The starting design was a 112-residue nanobody that sat with its CDR2 along a strand of the target, an archaeal DUF4258 domain-containing protein.

Target sequence: MRNIIFEIIDKTGRKIHLSKERWGKHIRLLHPEIIKPEEVAEVLKKPEIINESDRGENVRWYYKYDKRRKEYFKVSVKYLNGTGYVITAHYTRKIE

Starting nanobody: EVQLVESGGGLVQAGGSLRLSCVASGITVSKSILAWYRQPPGNERDWVATINKHFILYADSVKGRFTVSRDNAKNTLYLQMNSLEPEDTATYYCWDFNNIIWGQGTLVTVSS

Here is the predicted structure of the unmutated complex.
Amino acid sequence: MRNIIFEIIDKTGRKIHLSKERWGKHIRLLHPEIIKPEEVAEVLKKPEIINESDRGENVRWYYKYDKRRKEYFKVSVKYLNGTGYVITAHYTRKIE
Amino acid sequence: EVQLVESGGGLVQAGGSLRLSCVASGITVSKSILAWYRQPPGNERDWVATINKHFILYADSVKGRFTVSRDNAKNTLYLQMNSLEPEDTATYYCWDFNNIIWGQGTLVTVSS
């Protein structure tokens, strides 16, 4: 069994996965307000903004506004050859 | 001073078309992350579409019927709405993600 919490197809038709390691050792540790990995998946499936790094880093940022928090839920994804993995997720008021 | 001014709303029969405009000042539309939202009567604002340098994204409910575009010379954002349904009735707002500013809105009413 692989150490993957989910693998989904995002809004743009690209495959993205979230590993147990990135969830437990990074997102949950640094951003404990993010309780459910399904929240991450929902932003990837139904983002309101997708932006990309112009620096050739193969990174996309997915955003969805959270009305209760009055902040954007931001998910950062690294891509390699059209397949992506979640790097991190957190709430922010700033769009990159 | 940043301003967004929407126009082009009106009464239209189901199946009809309208084009909304959002004229911007104090920002450059081609360098901005802009969106259309709508507020149905008595409801919260719902996201409709976003345009930025890299992507144009649409809500599932309008995909294939609505098209966002820009005219950089006029510093204007457009929303072309086709195959309108009564459920599209709402006040439509232009939104600038970076400056956190709304326009005044323009009312679209779709009759059956």

Every structure and effect described here was computed rather than measured. Numbering runs sequentially along each chain and follows no antibody scheme.

The binder's Thr50, Asn52 and His54 hydrogen-bonded to the target backbone at Glu48, Ile50 and Glu52, while its Phe55 and Leu57 lay against target Ile50. Binder Ile33 and Phe97 covered target Ile49 and Ile95. Salt bridges joined the binder's Glu44, Lys53 and Asp60 to the target's Lys67, Asp54 and Lys11, respectively. Each mutant was built on, and compared with, the best design so far, the incumbent.

The first mutant carried I100R in CDR3 and, put simply, was predicted to stick more tightly. Ile100 had made no lasting contact, whereas the arginine grazed target Arg93. Binder Tyr37 lost its hydrogen bond to target Glu48, and Phe97 left target Ile95, so the contacts did not readily explain the gain. This became the incumbent.

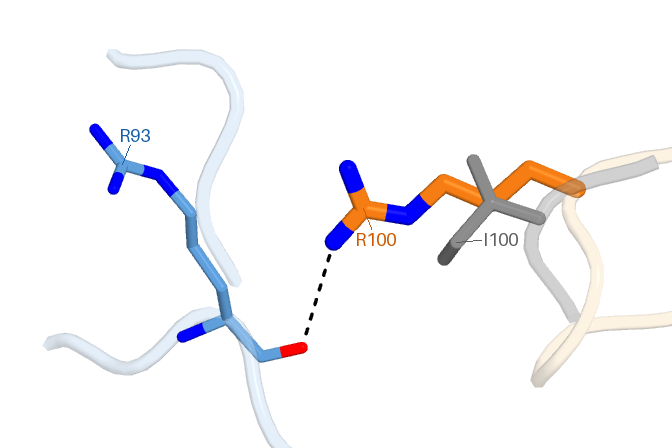
I100R beside target Arg93, with the old side chain in gray, the new one in orange and the target in blue. In every panel, a dashed line is a polar contact in that particular model; the description keeps to bonds found in a majority of the models.

Under H54E, predicted affinity went down, and histidine stayed. His54 had rested on target Glu52 and hydrogen-bonded to Asp54. Glutamate put a negative charge close to that same Glu52, and the neighbouring binder Lys53 lost its salt bridge. Repulsion from this acidic patch was the likely cause.

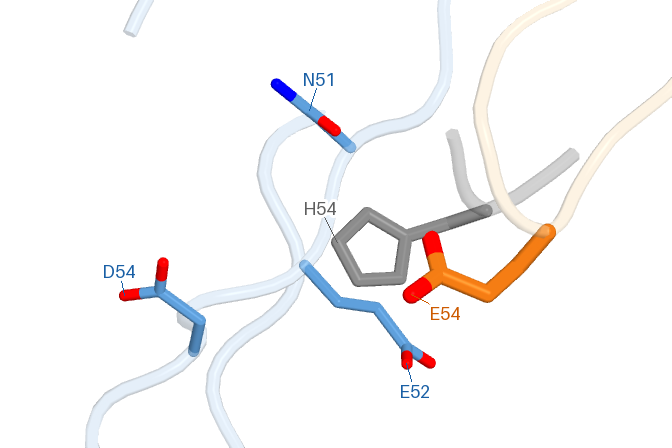
H54E with target Asn51, Glu52 and Asp54.

As for R100V, modelled binding suffered. Valine gave up the light touch on target Arg93, and although binder Phe97 regained target Ile95, the incumbent held. Like the original isoleucine, valine was probably too short to reach the target from here.

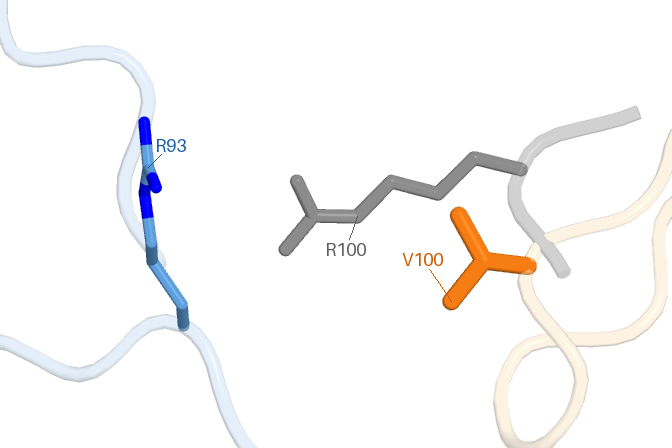
R100V near target Arg93.

Together, K53R and F97M were predicted to loosen the binder's grip, so neither was kept. Arg53 preserved the salt bridge to target Asp54, and Met97 touched target Ile49 and Tyr72 just as phenylalanine had. The unchanged partners offered no explanation, and neither substitution could be blamed individually.

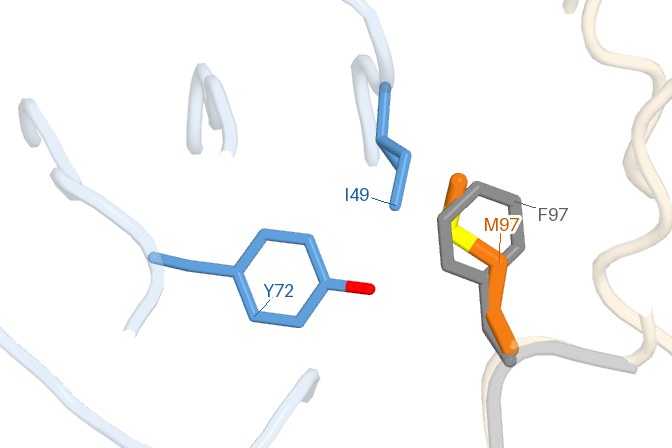
F97M with target Ile49 and Tyr72.

With L57H, computed affinity fell sharply, and the incumbent stood. Leu57 had nestled against target Pro47, Ile49 and Ile50, but the mutant could not be placed reliably on the target, leaving no new contacts to interpret. Swapping leucine for a polar ring appeared to be poorly tolerated among these particular neighbours.

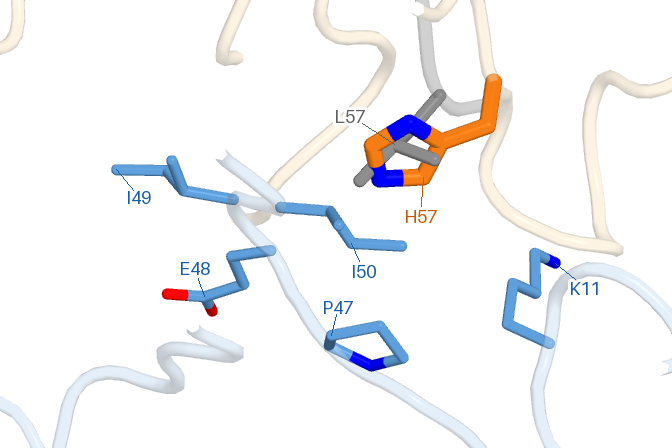
L57H with target Lys11, Pro47, Glu48, Ile49 and Ile50.

When it came to I33M in CDR1, predicted binding improved. Methionine kept isoleucine's contacts with target Ile49 and Ile95 and extended to Asn51. Binder Phe97 also recovered target Ile95, and binder Arg45 gained a backbone hydrogen bond with target Lys67. A longer, more flexible side chain plausibly fitted this hydrophobic patch better. Met33 joined Arg100 in the incumbent.

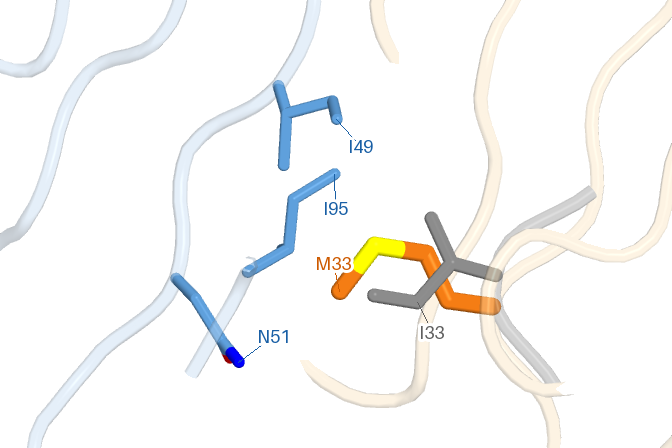
I33M with target Ile49, Asn51 and Ile95.

In short, N98P made the binder stick less tightly in the prediction and was dropped. Neither residue held a steady contact with the target, so any cause was probably indirect. Proline restricts the backbone and removes an amide hydrogen, which may have disturbed CDR3 next to the binder's Phe97.

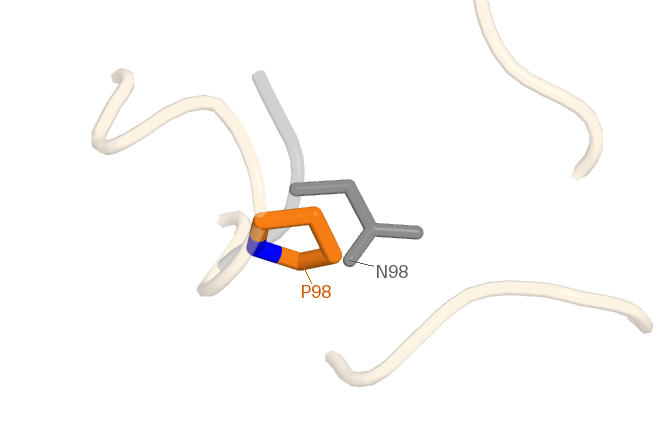
N98P, with no target residue close enough to be drawn.

Under F55M, expected affinity declined. The incumbent's phenylalanine spread across target Thr12, Ile50, Asn51, Glu52 and Arg60, of which methionine retained only Ile50. New contacts from binder Asn52 and His54 to target Asn51 apparently did not make up for the ring in this setting, and Phe55 stayed.

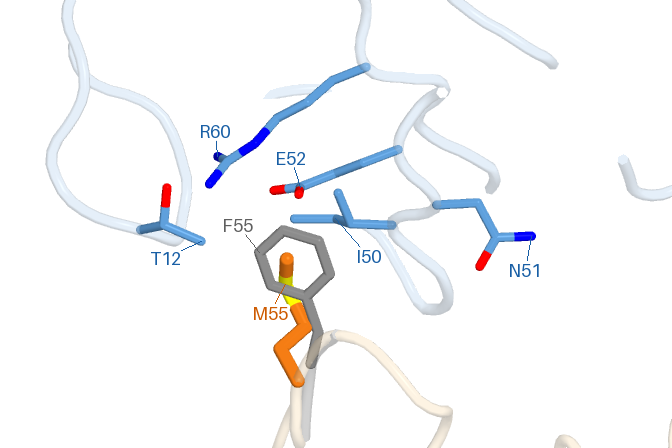
F55M with target Thr12, Ile50, Asn51, Glu52 and Arg60.

In the case of F55Y, predicted binding suffered. Tyrosine kept most of phenylalanine's packing, lost target Asn51 and added hydrogen bonds to target Glu52 and Arg60. Those bonds may not have repaid the cost of stripping water from the hydroxyl and its charged partners. The incumbent was unchanged.

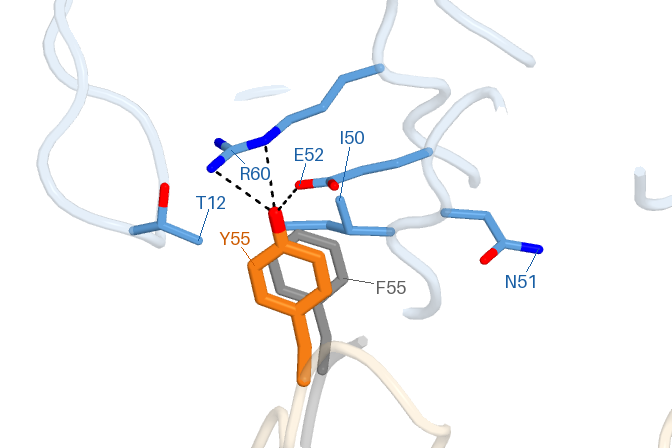
F55Y among target Thr12, Ile50, Asn51, Glu52 and Arg60.

Pairing Y58W with R100Y gave a much weaker predicted hold, and both were discarded. Trp58 preserved the backbone hydrogen bond to target Lys11. Tyr100 kept the bond that Arg100 by now made to the backbone of target Arg93, and also leaned on that residue and target Tyr72. Elsewhere, binder Asp46 and Asp60 lost salt bridges to target Lys67 and Lys46, and Phe55 left target Thr12. Those losses may have mattered, but could not be assigned to either substitution.

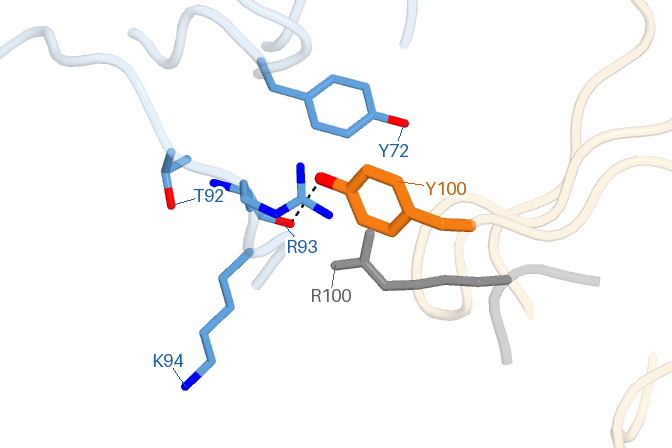
R100Y with target Tyr72, Thr92, Arg93 and Lys94.

Under N52P, modelled affinity dropped steeply, so asparagine remained. Asn52 had hydrogen-bonded to the backbone of target Ile50, whereas proline, which has no hydrogen to donate, only brushed target Ile49, Ile50 and Asn51. Other contacts came and went across the interface, but losing that anchor while constraining CDR2 seemed the likeliest explanation.

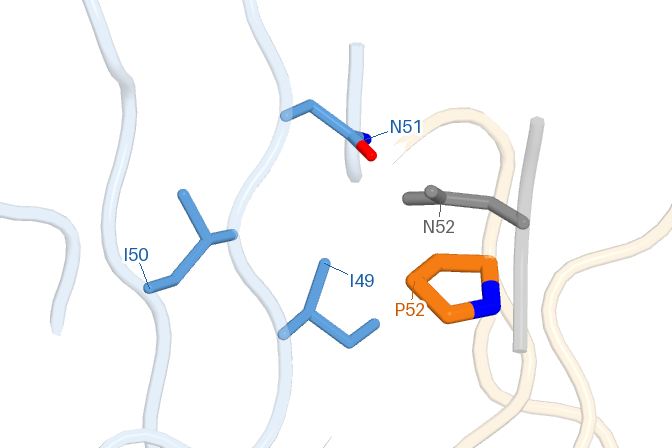
N52P with target Ile49, Ile50 and Asn51.

As for F55I combined with L57H, predicted binding improved, and both entered the incumbent. Ile55 covered less than phenylalanine had, touching only target Ile50 and Glu52. His57 kept leucine's packing against target Pro47, Ile49 and Ile50, exchanged Glu48 for Lys11, and hydrogen-bonded to the Pro47 backbone. Among other shifts, binder Tyr37 regained target Glu48, while binder Arg45 and Asp46 let go of target Lys67.

L57H had fared very badly beside Phe55, so the smaller isoleucine may have given histidine room to settle. That comparison was imperfect, however, because Met33 had arrived in between.

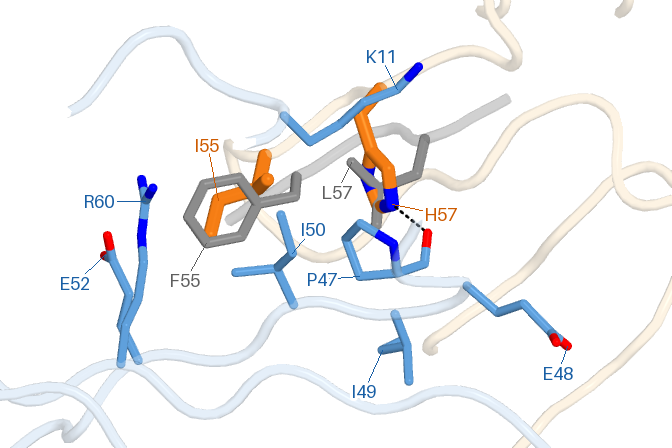
F55I and L57H with target Lys11, Pro47, Glu48, Ile49, Ile50, Glu52 and Arg60.

Put simply, T50S was predicted to make the binder stick more tightly, and it was carried forward. Serine kept the hydrogen bond to the backbone of target Glu48 but shed threonine's contact with target Ile49. Binder Met33 and Lys53 picked up target Asn51, and Lys53 also bonded to the backbone of target Glu52. Removing a methyl group perhaps let CDR2 lie more comfortably along the strand.

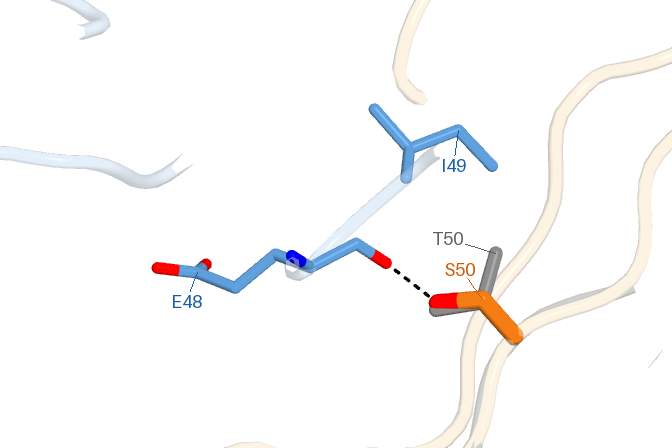
T50S with target Glu48 and Ile49.

With I55Y, computed affinity went down a long way. Tyrosine added target Asn51 and Arg60 to isoleucine's packing partners and hydrogen-bonded to target Glu52 and Arg60, while binder His54 gained a bond to target Asp54. However, binder Asn52 and Lys53 lost their bonds to target Asn51, and Lys53 also lost the Glu52 backbone. The ring seemed to make its contacts at its neighbours' expense, and Ile55 stayed.

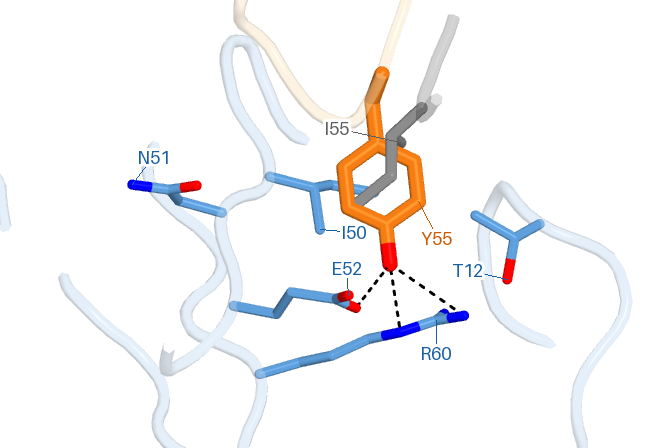
I55Y with target Thr12, Ile50, Asn51, Glu52 and Arg60.

On the matter of I55F, predicted binding suffered badly, and the incumbent held. The restored phenylalanine reached target Asn51 and Arg60 as well as Ile50 and Glu52, but binder Met33, Asn52 and Lys53 all lost target Asn51. With no hydroxyl to blame, this suggested that aromatic bulk itself was the problem in a loop carrying His57 and Ser50.

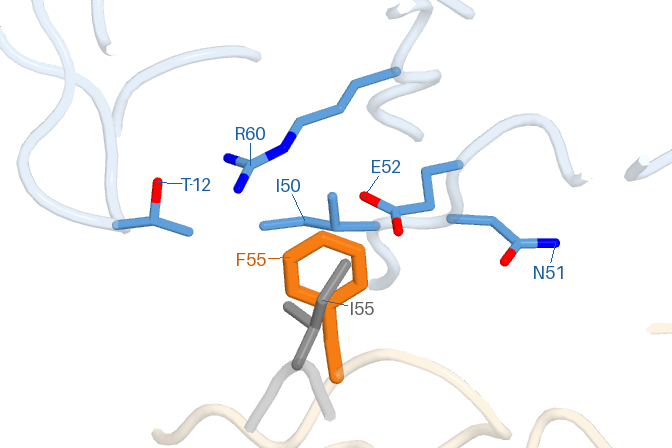
I55F among target Thr12, Ile50, Asn51, Glu52 and Arg60.

F97N was predicted to make the binder stick far less tightly and was not kept. Phe97 had covered target Glu48, Ile49, Tyr72 and Ile95, while the mutant yielded no trustworthy placement. A small polar amide presumably could not replace a broad ring on this largely hydrophobic surface.

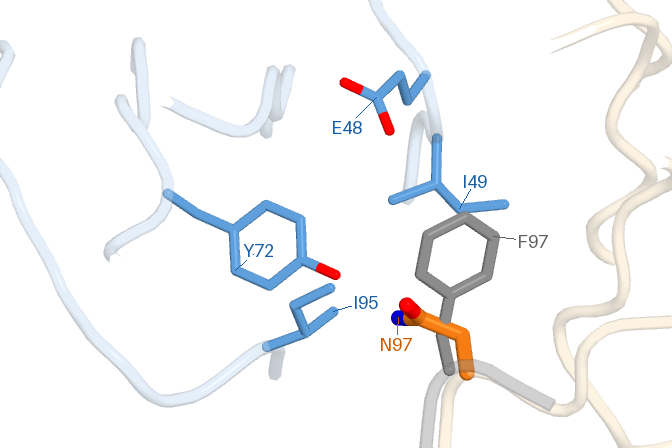
F97N laid onto the earlier design's pose, with target Glu48, Ile49, Tyr72 and Ile95.

The best design overall carried I33M, T50S, F55I, L57H and I100R. It was predicted to bind far better than the start, with a confidently modelled interface.

Final nanobody: EVQLVESGGGLVQAGGSLRLSCVASGITVSKSMLAWYRQPPGNERDWVASINKHIIHYADSVKGRFTVSRDNAKNTLYLQMNSLEPEDTATYYCWDFNNRIWGQGTLVTVSS

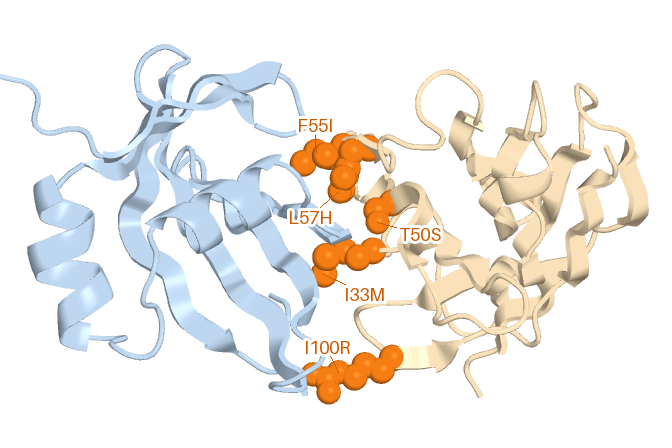
The whole final complex, with the target in pale blue, the binder in pale orange and side chains that differ from the start as orange spheres.

The predictions favored a binder that followed the target's strand from Glu48 to Glu52 with hydrogen bonds, using a small serine at binder position 50 and asparagine at 52. Binder Lys53 and His54 suited the acidic patch at target Glu52 and Asp54, while binder Glu44 and Asp60 paired with target lysines. The hydrophobic surface around target Ile49 and Ile95 was best served by binder Met33 and Phe97, and arginine at binder position 100 did better than short, branched hydrophobic residues.

Binder positions 55 and 57 were best chosen together. Phenylalanine beat methionine and tyrosine alongside Leu57, but isoleucine far outperformed both aromatics alongside His57. The predictions disfavored a negative charge at binder position 54, proline at 52 or 98, a small polar residue at 97, and tyrosine at 55 despite its extra hydrogen bonds.